Biochemist: The target is a protein from Roseimaritima multifibrata annotated as a nickel uptake substrate-specific transmembrane region, possibly just one domain of it. Its sequence is: MRFRSSILFALLLCCSTLCGQSPLATDITLTGKVWMANGEPAVGATILCDDYSPEPVRVLTDENGDFLLRVEGHWDTQISAASNDLRQQAALRISSADLRSVQNEPIRIQLRDARPIQLEIRKNGEPVAAARIGIQNRPLSLTKTDSDGNATAWVPADEKVDRIWVFHPQEGVAAWEPGQSDHQLQDGVPLQLSMHSANPHLIRMRDQFRDPVEGVTGMLPKT

The starting design is a 64-residue minibinder: MLEEIEAEVLAQSDRRITIRLRGRVIELPIDGIVAPPDLTPDGTLAFVEVKRKGRELEARLFSL

Folding the sequences together gives this model.
Amino acid sequence: MRFRSSILFALLLCCSTLCGQSPLATDITLTGKVWMANGEPAVGATILCDDYSPEPVRVLTDENGDFLLRVEGHWDTQISAASNDLRQQAALRISSADLRSVQNEPIRIQLRDARPIQLEIRKNGEPVAAARIGIQNRPLSLTKTDSDGNATAWVPADEKVDRIWVFHPQEGVAAWEPGQSDHQLQDGVPLQLSMHSANPHLIRMRDQFRDPVEGVTGMLPKT
Amino acid sequence: MLEEIEAEVLAQSDRRITIRLRGRVIELPIDGIVAPPDLTPDGTLAFVEVKRKGRELEARLFSL
């Protein structure tokens, strides 16, 4: 009854070989060019494809300001670019629906002046290392606190900041919003934030392989 | 309620996942964290983390 193990096994092997589930084997190659605010190519600029990943894809622009990224075509792509001194930055988001049309032409990224926001993160008076910091609704977190609880986040100089969030899986959360306290953002003044414990709630993920294409291995979901 | 802390997996690869949680479609890398807006009824900031635990994925919601 259980078959024909050999026949089914051969079919499964063929499917596994053809599926190509590695992110680096995705369909979409993006090319682009980065320009400094003064109009010169941005040489040696950092390009980060940071989809909230702990290990984002990172490349450098060449002597012409050109870069190449490989991305998965089924997801939106967030690209951040920064000059090598971090003082000029840009970000853009490309929807998954648009990725195929943009892959045929180089993406153009114009850097603009950025300003630093300095943060000091503590919990009960103790510095919190390795806390992740996000600004507004940006999908990227390029900044983590150091061992002294300090971090510097960079934002475009002309952008108003109306939310900063801080997350650490063990130490909890913090947030800053204008009008919530006397702590307004001031140039050159570190923003001090105190973290509060947050109790995590487990999210039950139903049938991770509900789609038959994704569930052919027979792995059972945890309930 | 248990249904309010339940998510449906819509798509998954080795490094990324898309879930539907409380009516929101959330895309994030596995072993990543996001802070989607409007995830709580009262507007309190919430974070969603998805980590790989062996052969399974574990998702957690953090809020105040």
């Amino acid at each position: 009854m259980r078959f024909r193990s050999s026949i089914l096994f051969a079919l499964l092997l063929c499917c596994s070989t053809l599926c190509g589930q590695s992110p680096l084997a995705t369909d979409i190659t993006l090319t682009g060019k980065v320009w400094m605010a003064n109009g010169e190519p941005a040489v040696g600029a950092t390009i980060l494809c940071d989809d909230y990943s702990p290990e984002p894809v990172r490349v450098l622009t060449d002597e012409n300001g050109d870069f190449l990224l490989r991305v998965e075509g089924h997801w939106d792509t967030q690209i951040s670019a920064a000059s090598n001194d971090l003082r000029q930055q840009a970000a853009l988001r490309i929807s998954s629906a648009d990725l195929r049309s943009v892959q045929n032409e180089p993406i153009r990224i114009q850097l603009r002046d950025a300003r630093p926001i300095q943060l000091e993160i503590r919990k009960n008076g103790e510095p919190v290392a390795a806390a992740r910091i996000g600004i507004q609704n940006r999908p990227l977190s390029l900044t983590k606190t150091d061992s002294d609880g300090n971090a510097t986040a960079w934002v475009p100089a002309d952008e108003k900041v109306d939310r900063i969030w801080v997350f650490h899986p063990q130490e909890g959360v913090a947030a800053w919003e204008p009008g919530q306290s006397d702590h307004q953002l001031q140039d050159g003044v570190p923003l001090q934030l105190s973290m509060h414990s947050a109790n995590p709630h487990l999210i039950r993920m139903r049938d991770q392989f509900r789609d038959p294409v994704e569930g052919v291995t027979g792995m059972l979901p945890k309930t | 309620m248990l249904e309010e802390i339940e998510a449906e997996v819509l798509a998954q690869s080795d490094r990324r996942i898309t879930i539907r949680l409380r009516g929101r479609v959330i895309e994030l890398p596995i072993d990543g964290i996001v802070a989607p807006p409007d995830l709580t009824p009262d507007g309190t900031l919430a974070f969603v983390e998805v980590k790989r635990k062996g052969r399974e994925l574990e998702a957690r919601l953090f809020s105040l």

Where does it sit?

Structural biologist: Mainly along the target strand from H201 to R206. Binder strands 1 and 6 form backbone hydrogen bonds with it, while I5, A59 and L61 rest against target I203. Binder I33 and F47 meet a patch around target W165 and F167, and other contacts reach target Y52 and W75. All structures here are computed, and every change in binding is a model's estimate, not a measurement.

Biochemist: What does E8Y/R15F do?

Structural biologist: That mutant comes out far behind the start in the prediction. In strand 1, E8 trades its salt bridge with target R210 for tyrosine packing on target R206, Q208 and R210. Loop residue 15, previously free, reaches target P54. The binder shifts and loses hydrogen bonds to target E72 and W75, so the added aromatic contacts apparently don't compensate.

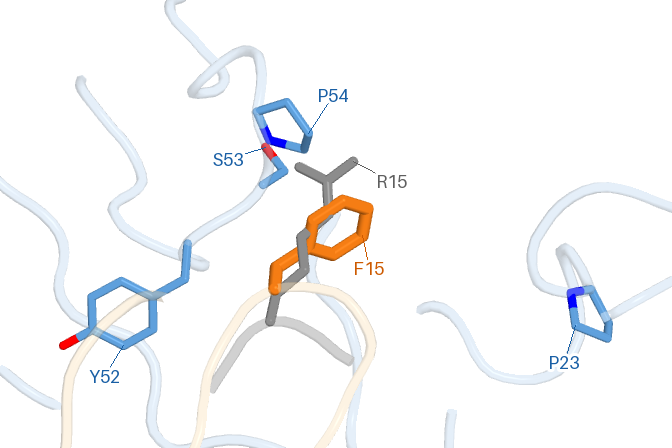
R15F near target Y52, S53 and P54, with the old side chain gray, the new one orange and target residues blue. These views use one predicted model apiece and draw its polar contacts as dashes; a bond that most other predictions lack is treated as absent in the text.

Biochemist: And L21Q/F62Y?

Structural biologist: It also falls far behind. Strand 2's L21 lies against target I203, a contact the polar glutamine gives up. In strand 6, Y62 keeps the phenylalanine's contacts with target F167 and P200 and adds A198. The binder moves and I5 leaves target I203 too, suggesting that poorer hydrophobic cover there is costly.

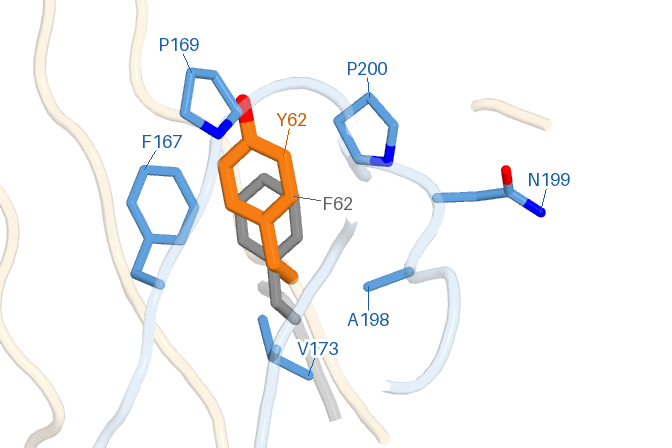
F62Y among target F167, V173, A198 and P200.

Biochemist: What about L21S/L57I?

Structural biologist: The prediction puts it far behind, with no reliable placement of the binder. Serine shortens the side chain facing target I203, and isoleucine reshapes the strand 6 residue touching target M205 and Q208. Either could be responsible.

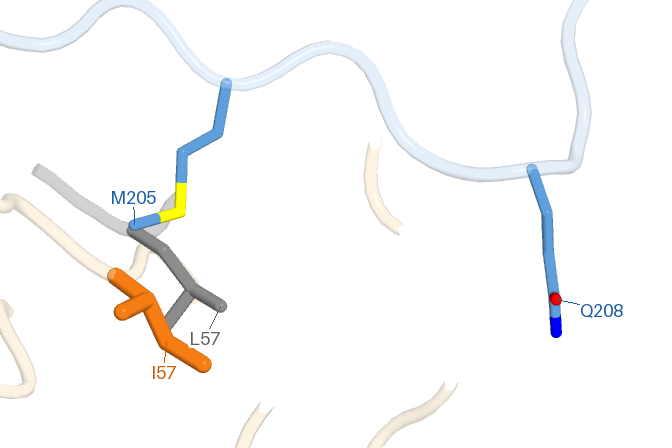
L57I beside target M205 and Q208.

Biochemist: How does E3P/F47L fare?

Structural biologist: It comes out ahead in the prediction and becomes the best design so far. Loop residue E3 has no lasting contact, whereas proline rests on target H201 and hydrogen-bonds through its backbone to target L202. Binder I5 also bonds to L202, and binder L2 reaches target P200. In strand 5, L47 keeps target W165 and F167 but loses V173. Proline's rigidity may help extend the strand pairing, though the two substitutions aren't separated.

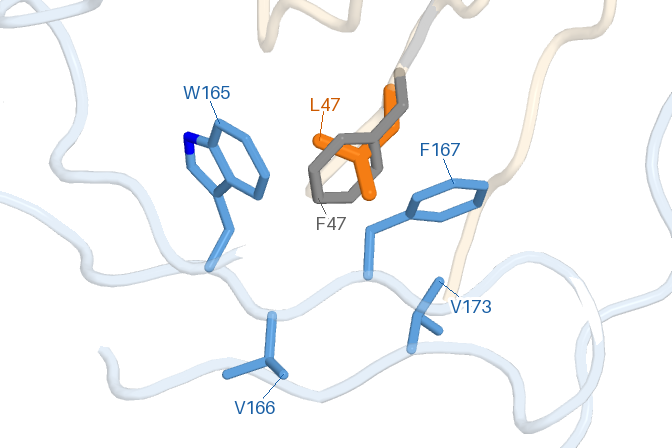
F47L against target W165, F167 and V173.

Biochemist: With those carried forward, what does L21F/T44V give?

Structural biologist: A mutant that lands behind. L21 now only grazes target I203, and phenylalanine makes fuller contact, while loop residue 44 hardly reaches target R163 in either form. Binder S13 loses its hydrogen bond to target E72, but other contacts appear, so the cause is unclear.

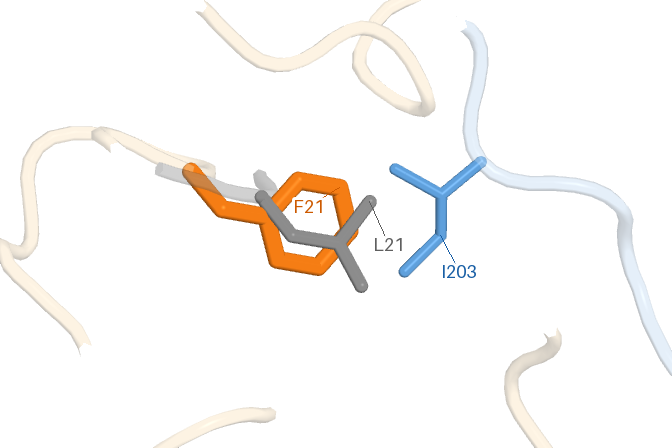
L21F next to target I203.

Biochemist: And two arginines, E6R/L45R?

Structural biologist: The prediction has them about level with the best design so far, which stays. In strand 1, a salt bridge to target R206 becomes a pairing of like charges. Loop residue 45 leaves target W165, keeps R163 and forms a salt bridge with E177. The electrostatic loss and gain may cancel.

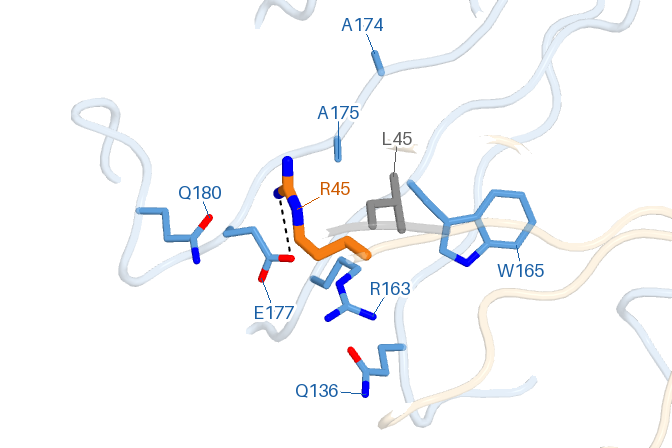
L45R among target R163, W165 and E177.

Biochemist: What happens with A7L/P37Q?

Structural biologist: It comes out behind. Strand 1's A7 makes backbone hydrogen bonds to target R204 and R206; leucine instead packs against target I203 and M205. Loop residue 37 merely brushes the target before and after. The binder shifts and P3 loses its bond to target L202, so the extra bulk may disrupt the strand pairing.

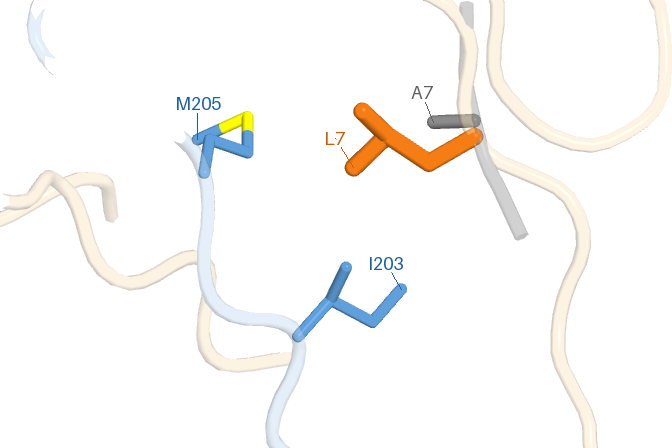
A7L near target I203 and M205, with the old binder laid onto the new pose.

Biochemist: And L21K/L61Y?

Structural biologist: That one trails far behind in the prediction. Lysine loses the leucine's light contact with target I203. In strand 6, tyrosine keeps the backbone bond to target H201 and the packing on I203, and also leans on H201. The binder repositions, and its L2 and P3 lose their contacts. A ring may crowd this spot, or the lysine's charge may be unwelcome.

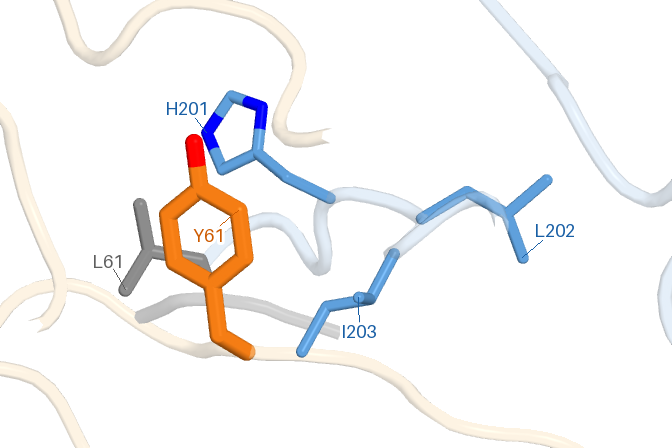
L61Y beside target H201, L202 and I203.

Biochemist: What about T18I/L61A?

Structural biologist: It ends up behind. Strand 2's T18 just reaches target W75, and isoleucine doesn't. A61 retains both the bond to target H201 and contact with I203, but the binder shifts, and its E4 and E27 leave target R204 and W75. Alanine may fill the leucine's space too poorly.

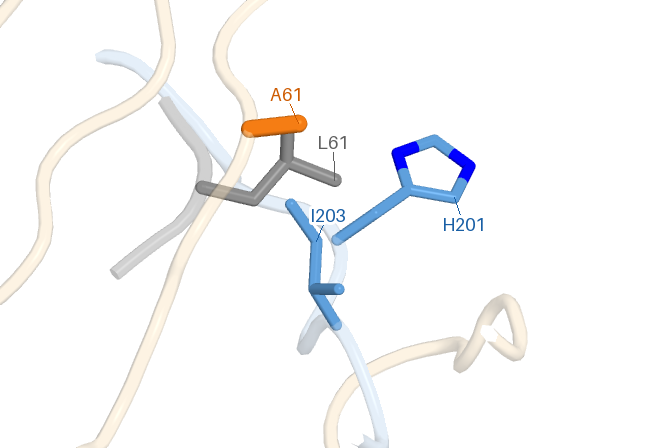
L61A beside target H201 and I203.

Biochemist: P3E/I5V restores the original glutamate. How does it compare?

Structural biologist: It comes out behind in the prediction. Position 3 loses target H201 and L202. V5 still touches target H201 and I203 and bonds to R204, but no longer to L202, and binder L2 leaves target P200. This undoes the extended pairing, which fits a role for proline, although the shorter valine could contribute.

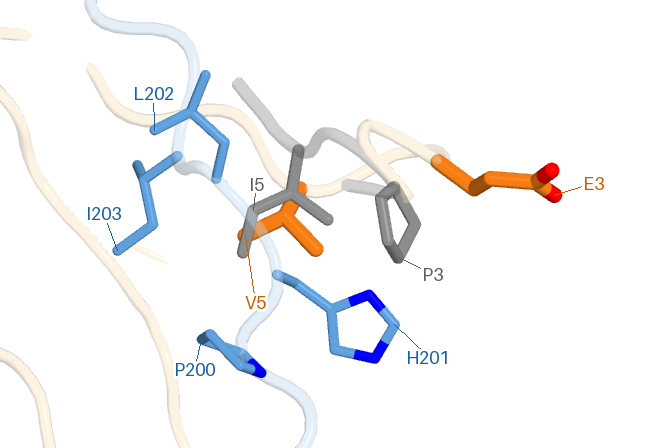
P3E and I5V along target P200 to I203.

Biochemist: And L2V/E8Y?

Structural biologist: Far behind, and the model cannot dock it with confidence. Valine shortens the loop residue lying on target P200. E8 has no stable contact at this stage, yet both mutants carrying Y8 fare badly, which casts suspicion on tyrosine without isolating it.

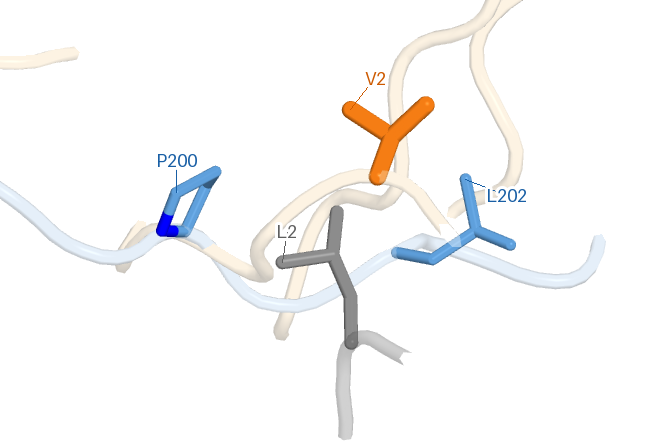
L2V near target P200 and L202, with the mutant laid onto the earlier design's pose.

Biochemist: What does E4L/R20E do?

Structural biologist: It drops far behind as well, again without a trustworthy pose. Strand 1's E4 lies against target L202 and forms a salt bridge with R204, which leucine cannot make. Strand 2's R20 has no lasting target contact, though reversing its charge might affect the binder's own fold.

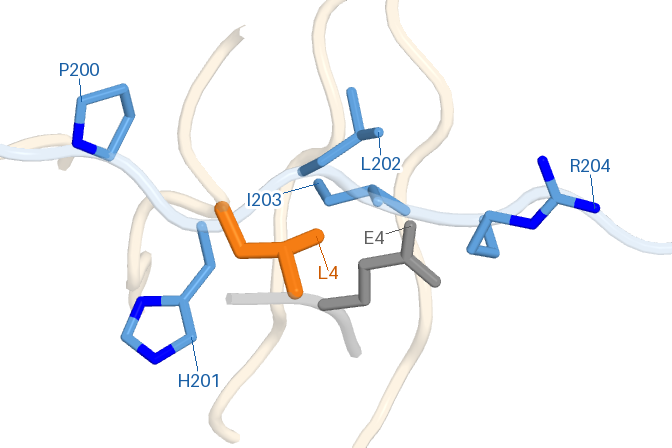
E4L near target L202 and R204, with the mutant laid onto the earlier design's pose.

Biochemist: And the conservative pair L10I/V25L?

Structural biologist: It comes out about even and isn't kept. Position 10 in strand 1 only skims the area around target G218 with either side chain, and position 25 in strand 3 stays off the target. Such peripheral swaps plausibly matter little.

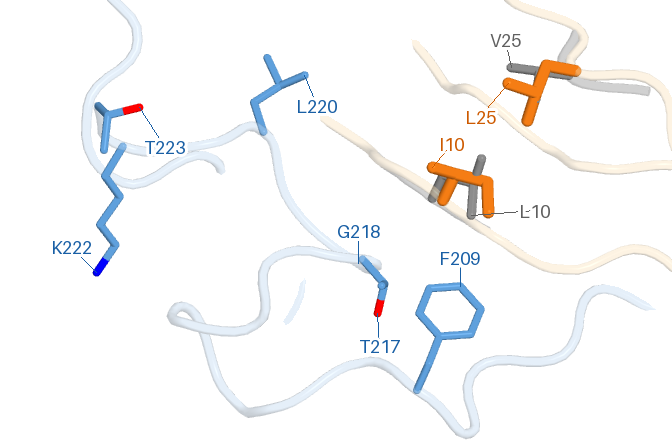
L10I and V25L, with target T217, G218 and L220 among the residues drawn.

Biochemist: How about E4D/A35F?

Structural biologist: The prediction places it behind. Aspartate keeps the charge but loses the salt bridge to target R204, presumably because it is shorter. Loop residue F35 keeps alanine's backbone bond to target Q136 and contact with W165, and adds R163. Binder P3 also loses its bond to target L202. Reach may matter alongside charge at position 4.

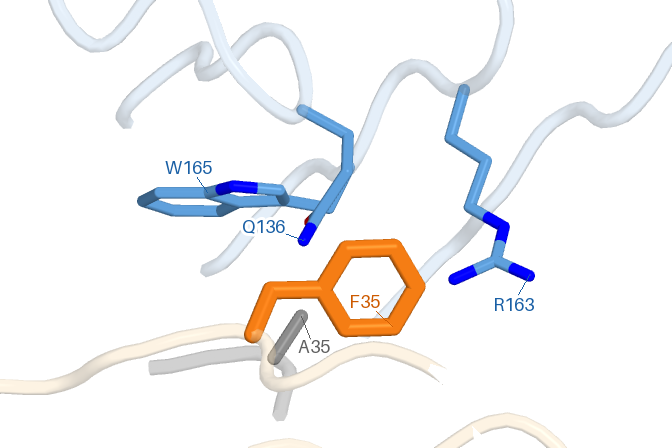
A35F among target Q136, R163 and W165.

Biochemist: And A11T/L45Y?

Structural biologist: Neither ahead nor behind to speak of, so the best design so far stands. Strand 1's residue 11 touches target W75 either way. Y45 keeps target R163 and exchanges W165 for E177, much as arginine does, suggesting a tolerant loop position.

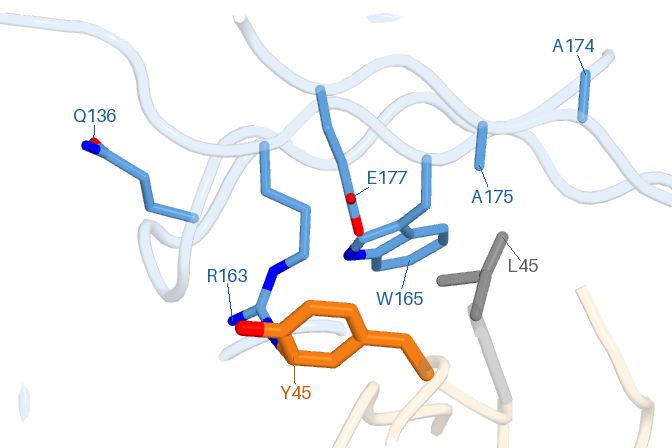
L45Y among target R163, W165 and E177.

Biochemist: What comes of M1S/I33V?

Structural biologist: This mutant comes out ahead in the prediction and is now the best design so far. Residue 1 makes no lasting contact in either form, and strand 4's V33 touches target W165 and F167 just as isoleucine does. Binder L64 gains target A175, while contacts with target P54 and Q136 disappear. The contacts don't readily explain the gain.

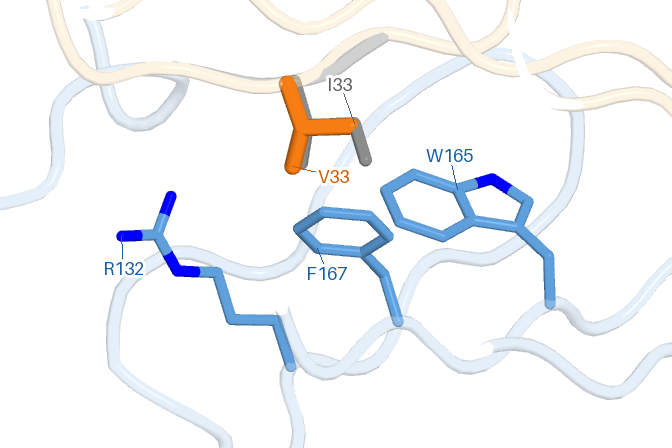
I33V beside target R132, W165 and F167.

Biochemist: Building on that, what about E58V/L61V?

Structural biologist: It finishes far behind. In strand 6, valine largely gives up E58's contact with target L202. V61 retains target H201 and I203, but binder I5 loses I203 and binder E4 stops packing on target R204. Larger and smaller replacements for L61 all trail, so leucine's shape may suit this spot, though each comes with another substitution.

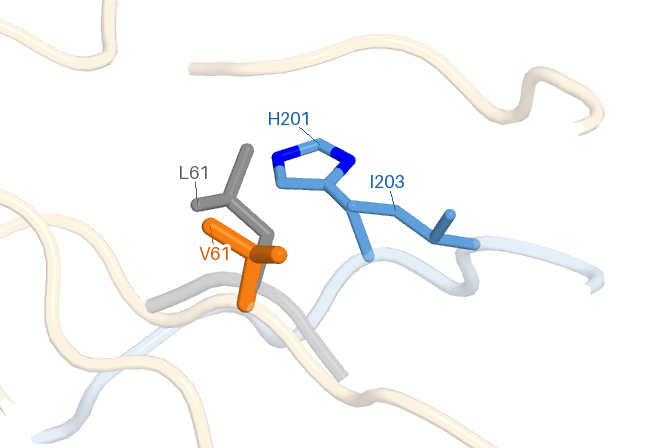
L61V beside target H201 and I203.

Biochemist: And L10M/A59P?

Structural biologist: The prediction leaves it far behind. Position 10 is off the target before and after. P59 keeps a backbone bond to target I203 and contacts with I203 and M205, but the binder shifts, and its R60 and L64 leave target P200 and A175. Proline lacks an amide hydrogen and constrains the backbone, so it may distort strand 6.

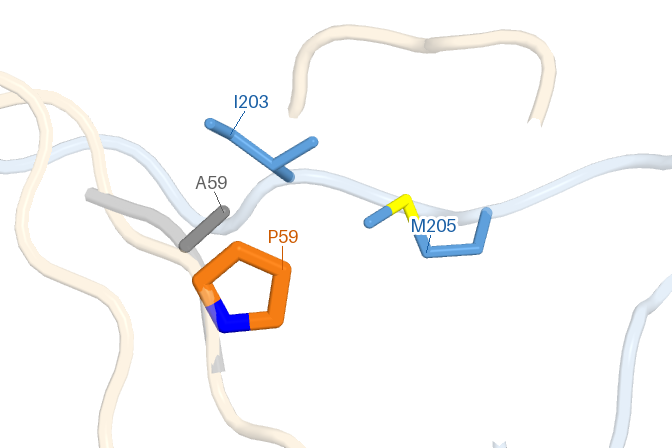
A59P against target I203 and M205.

Biochemist: Which design is best overall?

Structural biologist: The one carrying M1S/E3P/I33V/F47L, which comes out ahead of the start with a confidently predicted interface: SLPEIEAEVLAQSDRRITIRLRGRVIELPIDGVVAPPDLTPDGTLALVEVKRKGRELEARLFSL

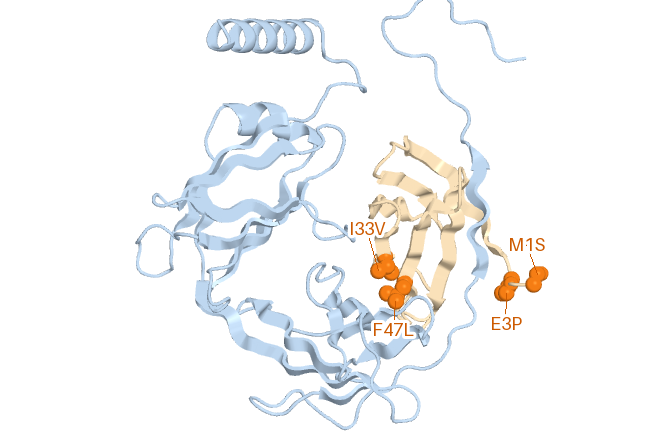
The whole final complex, with the target pale blue, the binder pale orange and side chains that differ from the start as orange spheres.

Biochemist: So what does this target want from a binder?

Structural biologist: The predictions favor backbone pairing along target H201 to R206, through binder P3, I5, A7 and V9 in one segment and A59 and L61 in another. They favor alanines at 7 and 59, with I5 and L61 covering target I203 and leucine retained nearby at 21. Glutamate at 4 suits target R204, while E6 and E8 pair with target R206, although E6 appears replaceable.

On the patch around target W165 and F167, the favored design uses modest aliphatic side chains, V33 and L47, with F62 spanning target F167 and P200 and L64 reaching target V173 to A175. Position 45 seems flexible in its requirements.

Since substitutions come in pairs, individual blame remains an inference. Still, the predictions argue against bulk at 7, tyrosine at 8, proline at 59, a shorter or uncharged residue at 4, and the polar, aromatic or smaller replacements seen at 21 and 61.